Designing a minibinder against a Hymenobacter DUF4189 protein

The target is a DUF4189 domain-containing protein from Hymenobacter. The site is a tyrosine-rich strand at the edge of a sheet, with a helix alongside. All structures and binding effects here are computational predictions; none was measured in a laboratory.

Target sequence: MKAFLFLAAFILFPLAKSNAQTAAYLCSQTGAYGYCYGNSNVNGCAYNMCVKYGGTSPYSVFSTSSKGYGALVVGTGSNGVRVIGASGGYSSGADAVNRAKNECISRGGQNIYVADTWNDQN

Starting binder, 64 residues: MKKKVIVRVTVEIYNKKTGQRQRMGAESEVEVDEDEEVEYEEYEEYEEEGGIVYRRRYRRYRRR

Predicted structure:
């Protein structure tokens, strides 16, 4: 019986090793968002950036452990609330932008614009 | 009536020794009265010390 507990613990170790390379957070209540790439805690970084610039209750919109091109696209939802789409880990900037646009549109974003692009080679 | 203005900041840190690059960005919307005069303000801070390059860029809209 105790062997099953050890096996379960073994399985959990690989899952806990995931390190995000890029993250983006949005506060729907205020329209603030934050994003970070390349540091040791991108989720905490993106959350804190969102809070620092007016986020009261940020939630994760995007996270990836992949290096490469990424983009952040901003739009306005049907109720006037800001939405964002983000991408990362692409081999080209154009593909990263297209994915971020599609993500923003799928969340209801209209009047979209590209807020940032980057190439994470860390 | 109200209008929206955007506040944006981007911080980039580049370690010349390791090649590591970090970026932190944020943006928010601020509502102001439609008839309020708002000045666009943009400035950049750049600093380098010990092989670490720090670049911060601000874009703010300010009331007159």
């Amino acid at each position: 019986m105790k062997a099953f507990l050890f096996l379960a613990a073994f399985i959990l170790f690989p899952l806990a090793k995931s390190n995000a390379q890029t993250a983006a957070y949005l506060c729907s209540q205020t329209g603030a968002y934050g994003y970070c790439y390349g540091n040791s805690n991108v989720n905490g970084c993106a959350y804190n950036m969102c809070v620092k610039y007016g986020g009261t209750s940020p939630y994760s919109v995007f996270s990836t452990s992949s290096k490469g091109y990424g983009a952040l696209v901003v739009g306005t939802g049907s109720n006037g609330v800001r939405v964002i789409g983000a991408s990362g880990g692409y081999s080209s900037g154009a593909d990263a932008v297209n994915r971020a646009k599609n993500e923003c549109i799928s969340r209801g974003g209209q009047n979209i614009y590209v807020a940032d692009t980057w190439n994470d080679q860390n | 009536m109200k209008k929206k203005v955007i506040v944006r900041v981007t911080v980039e840190i580049y370690n010349k020794k390791t090649g590591q690059r970090q970026r932190m960005g944020a943006e928010s919307e601020v509502e102001v009265d439609e008839d309020e005069e708002v000045e666009y303000e943009e400035y950049e801070e750049y600093e380098e010390e010990g092989g670490i390059v720090y670049r911060r860029r601000y874009r703010r809209y300010r009331r007159r």

The binder's second strand pairs with that edge, its R23, G25 and E27 making backbone hydrogen bonds to the target's Y37, Y35 and Y33, respectively. On one face, binder M24, A26 and S28 meet the helix. On the other, binder R23 forms a salt bridge with target D116, and binder E27 and E29 do so with target R82.

Step 1. G25P is predicted to compromise binding severely. The glycine pairs with target Y35, whereas the variant cannot be placed reliably. Proline lacks a backbone NH and fits poorly within a strand, so it probably breaks the pairing.

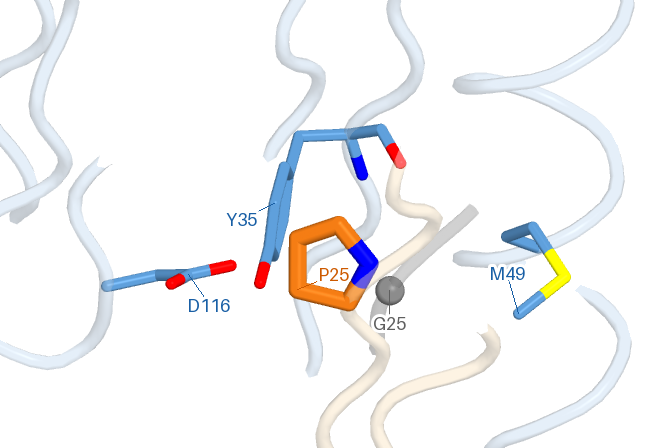
G25P near target Y35, M49 and D116, with the old residue gray, the new one orange and the target's residues blue. Throughout, dashed lines are the polar contacts of just the one model drawn; only those that persist from model to model count as bonds in the text.

Step 2. With A26K, predicted affinity falls sharply. The alanine rests against target M49 and Y53, and lysine leaves the docking uncertain. A long, charged side chain likely has no room against this largely nonpolar stretch of helix.

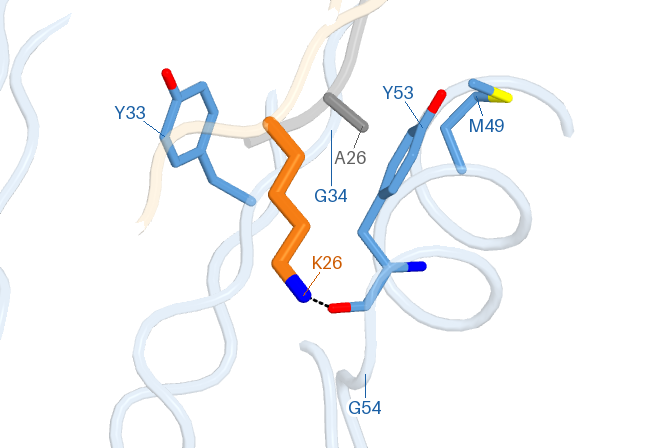
A26K near target G34, M49 and Y53.

Step 3. The takeaway for E27D is that modelled binding deteriorates. Glutamate hydrogen-bonds to target Y33 and Y113 while pairing with R82; aspartate gives no dependable complex. Since the charge is unchanged, the shorter reach is the likely problem.

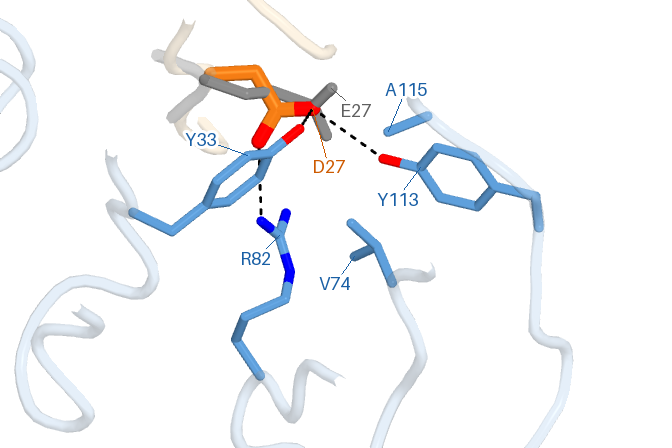
E27D near target Y33, R82 and Y113.

Step 4. R23A+S28E+Y58E appears to compromise binding badly in the prediction, with no clear docking. Alanine cannot keep the arginine's salt bridge to target D116, and glutamate brings charge where serine sits against target A32 and Y53. Binder Y58 has no consistent contact to lose, but the effects cannot be separated.

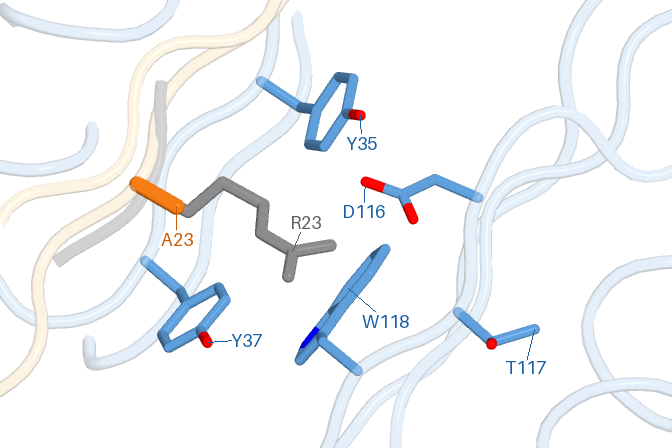
R23A near target Y37, D116 and T117.

Step 5. The binder takes R8V+G25F+S28R, and its computed affinity drops steeply. Binder R8 only grazes the target, while G25 and S28 lie close against it. The variant's placement is unresolved; crowding by phenylalanine or arginine is plausible, though neither is tested alone.

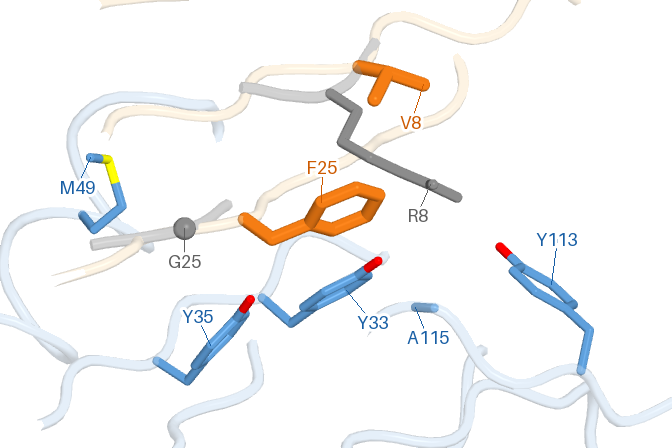
G25F and R8V near target Y35, M49, Y113 and A115.

Step 6. For R23N+E27Y+Y58V, the upshot is weaker predicted binding. Backbone pairing survives, and the new tyrosine lies against target Y33 and hydrogen-bonds to R82. However, the salt bridges from binder positions 23 and 27 disappear, as do the side-chain hydrogen bonds to target Y33 and Y113. Binder V7 gains contact with target Y53, binder Q22 loses target G38, and position 58 stays uninvolved. Strand pairing seemingly needs the support of matching side chains.

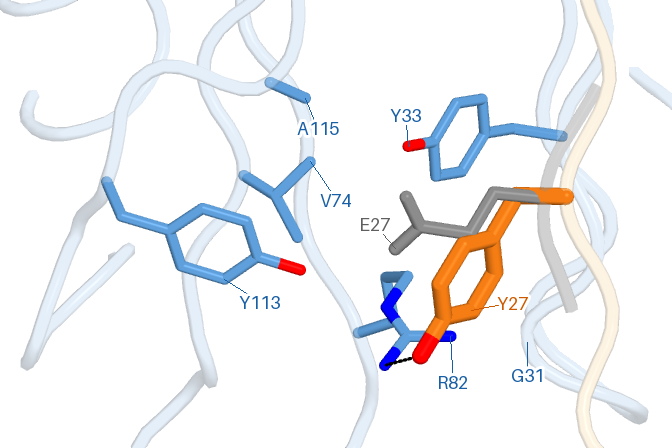
E27Y near target Y33, R82 and Y113.

Step 7. Q22S+M24F+E27A is expected to compromise binding greatly, and no convincing complex emerges. Binder Q22 ordinarily touches target G38 and N39, and binder M24 fits against target C36, C45 and M49. Losing the E27 carboxylate could well hurt, but so could a shorter residue at 22 or a rigid ring at 24.

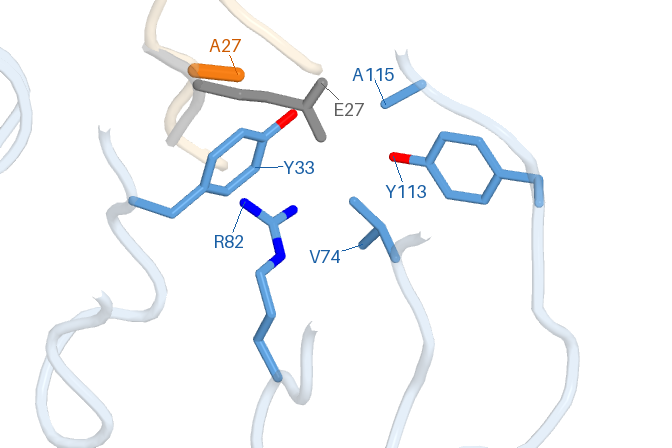
E27A near target Y33, R82 and Y113.

Step 8. With R21K+A26V+E29L, modelled affinity falls and the binder's position becomes uncertain. Binder R21 is peripheral. Valine adds a branch where alanine meets target M49 and Y53, and leucine cannot form glutamate's salt bridge to target R82. Either could contribute.

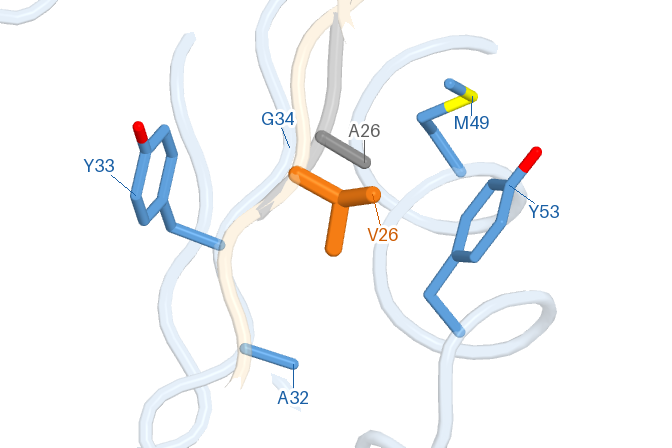
A26V near target G34, M49 and Y53.

Step 9. The takeaway for R23T is that predicted binding worsens. Arginine lies along target Y37 and reaches both D116 and the backbone of T117. The threonine variant has no reliable placement, presumably because its short, neutral side chain cannot replace those interactions.

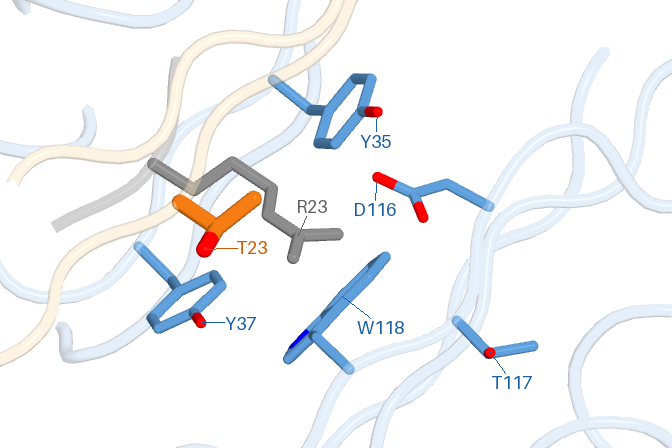
R23T near target Y37, D116 and T117.

Step 10. A26L is computed to weaken binding drastically, leaving no trustworthy docking. Leucine should suit target M49 and Y53 chemically, yet it fares as poorly as lysine. That points to size as the constraint on this binder position.

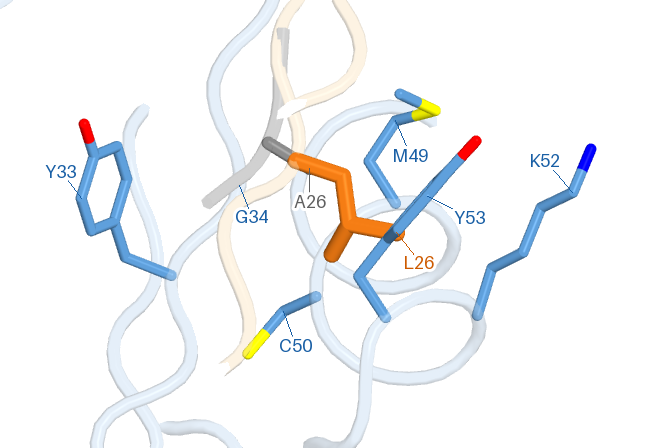
A26L near target G34, M49 and Y53.

Step 11. The binder takes R8F+G19D+E29P, and its predicted affinity holds about steady. Phenylalanine settles against target A115, while aspartate, like the glycine before it, only brushes target N122. Proline trades the salt bridge with target R82 for contact with T30, G31 and A32. It is perhaps tolerated because it lies beyond the paired stretch. These mutations are not kept, so the starting sequence remains the best design so far.

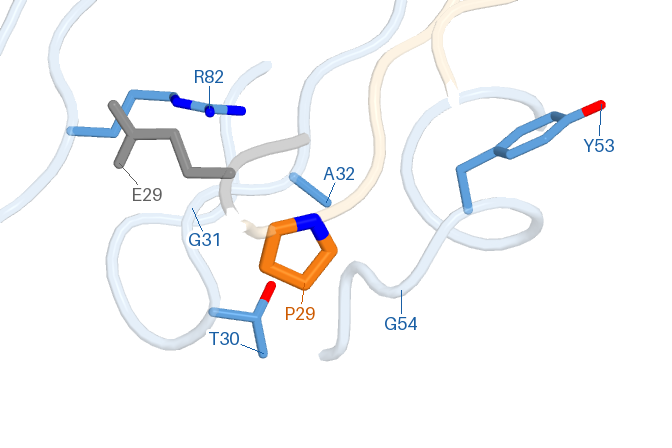
E29P near target T30, G31, A32 and R82.

Step 12. For R21W+R23A+M24V, the result is much poorer modelled binding, with no settled complex. Tryptophan adds bulk at the rim, alanine removes the charge facing target D116, and valine shortens the reach toward target C36, C45 and M49. Step 9 makes the loss of R23 a suspect without clearing the other mutations.

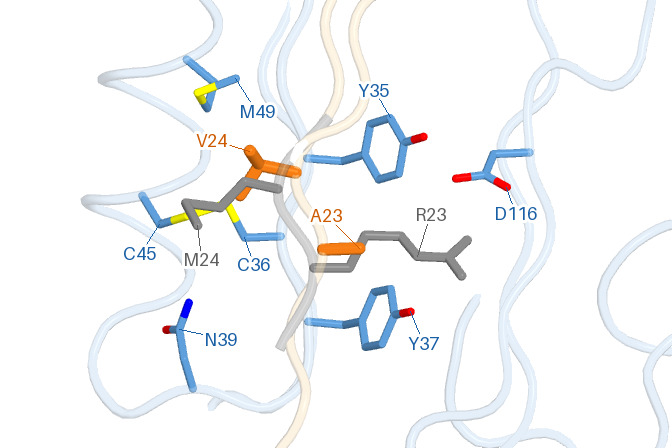
R23A and M24V near target C36, Y37, C45, M49 and D116.

Step 13. M24E+G25S+S28T is predicted to boost binding greatly. Glutamate keeps methionine's contacts with target C36, C45 and M49, presumably through its methylenes. Serine preserves the backbone pairing with target Y35 and now also nestles against that residue. Threonine retains contact with target A32 and the hydrogen bond to Y53's backbone. Binder R23 also gains packing and a hydrogen bond with target Y35. A snugger fit around that tyrosine may explain the gain, though no single mutation can be credited. All three carry forward in the best design so far.

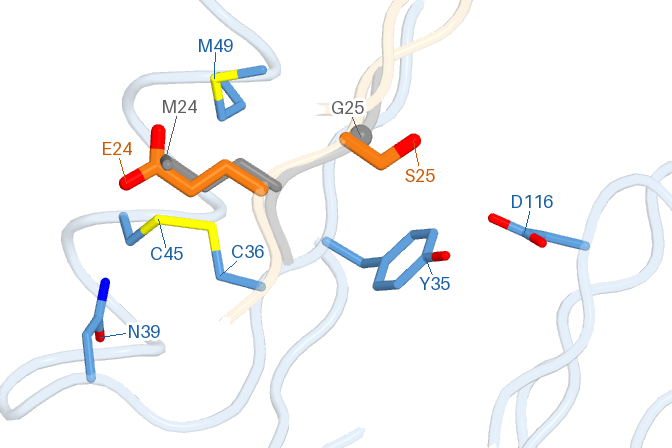
M24E and G25S near target Y35, C36, C45 and M49.

Step 14. With R8W added, computed affinity rises. Arginine skims target Y113 and A115, and tryptophan only skims target Y53, so the contacts do not explain the gain. The mutation joins the best design so far.

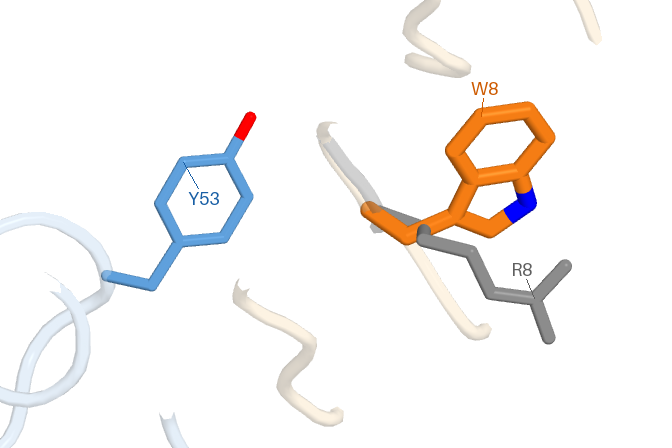
R8W near target Y53.

Step 15. The takeaway for E27Q+E45F+R56Q is that predicted binding deteriorates sharply, and the docking is unresolved. Glutamine at 27 keeps glutamate's length but lacks the charge that pairs with target R82. Binder E45 has only glancing contact with target A3 and F4. Removing binder R56 might ease repulsion from target K52, but any benefit is hidden in this combination, which is dropped.

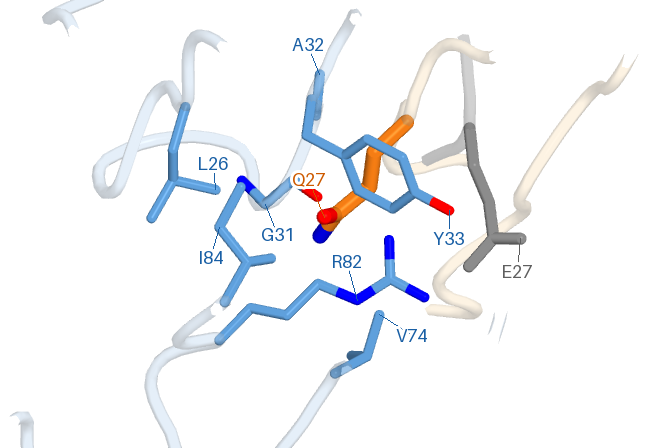
E27Q near target Y33, V74 and R82.

Step 16. E27K+E47K+R56Q is predicted to compromise binding severely, again without a credible complex. Lysine at 27 would put positive charge beside target R82, plausibly turning attraction into repulsion. Binder E47 hardly reaches target F6. Because R56Q occurs both here and in step 15, it may share responsibility. None of these mutations is kept.

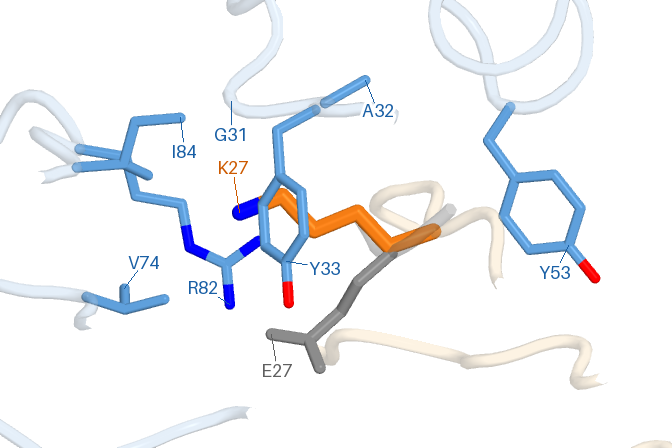
E27K near target Y33, V74 and R82.

The best design overall comes from step 14. It carries R8W+M24E+G25S+T28 in place of the starting residues, the last from S28T, and is predicted to bind far better than the start, with a confidently modelled interface.

Final binder: MKKKVIVWVTVEIYNKKTGQRQRESAETEVEVDEDEEVEYEEYEEYEEEGGIVYRRRYRRYRRR

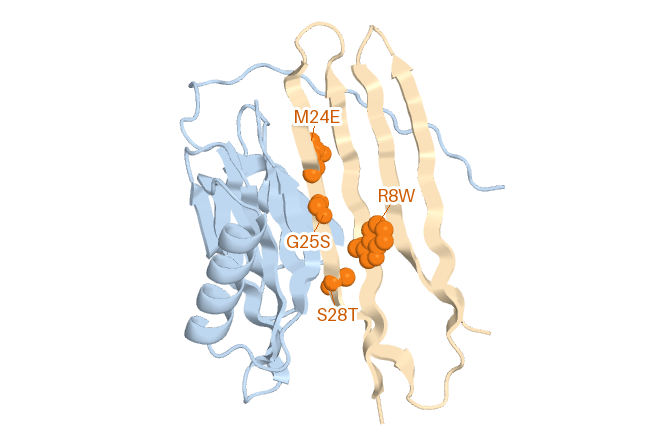
The final complex, with the target pale blue, the binder pale orange and the side chains that differ from the start as orange spheres.

The predictions favor a binder strand that pairs with target Y33, Y35 and Y37 through positions 23, 25 and 27. On one face, they favor long, charged side chains: arginine at 23 for target D116, and glutamate at 27 for target R82, Y33 and Y113. Between these, position 25 does best small, with serine in the best design.

On the helix face, they favor alanine at binder position 26, flanked in the best combination by E24 and T28. In the final model, binder E24 also hydrogen-bonds to target N39, while binder V7, V9 and T28 gather around target Y53. Tryptophan at binder position 8 helps for unclear reasons, and position 29 seems more forgiving. The predictions argue against proline within the paired stretch, bulk at 26 and possibly 25, and shortening or removing the charged side chains at 23 and 27.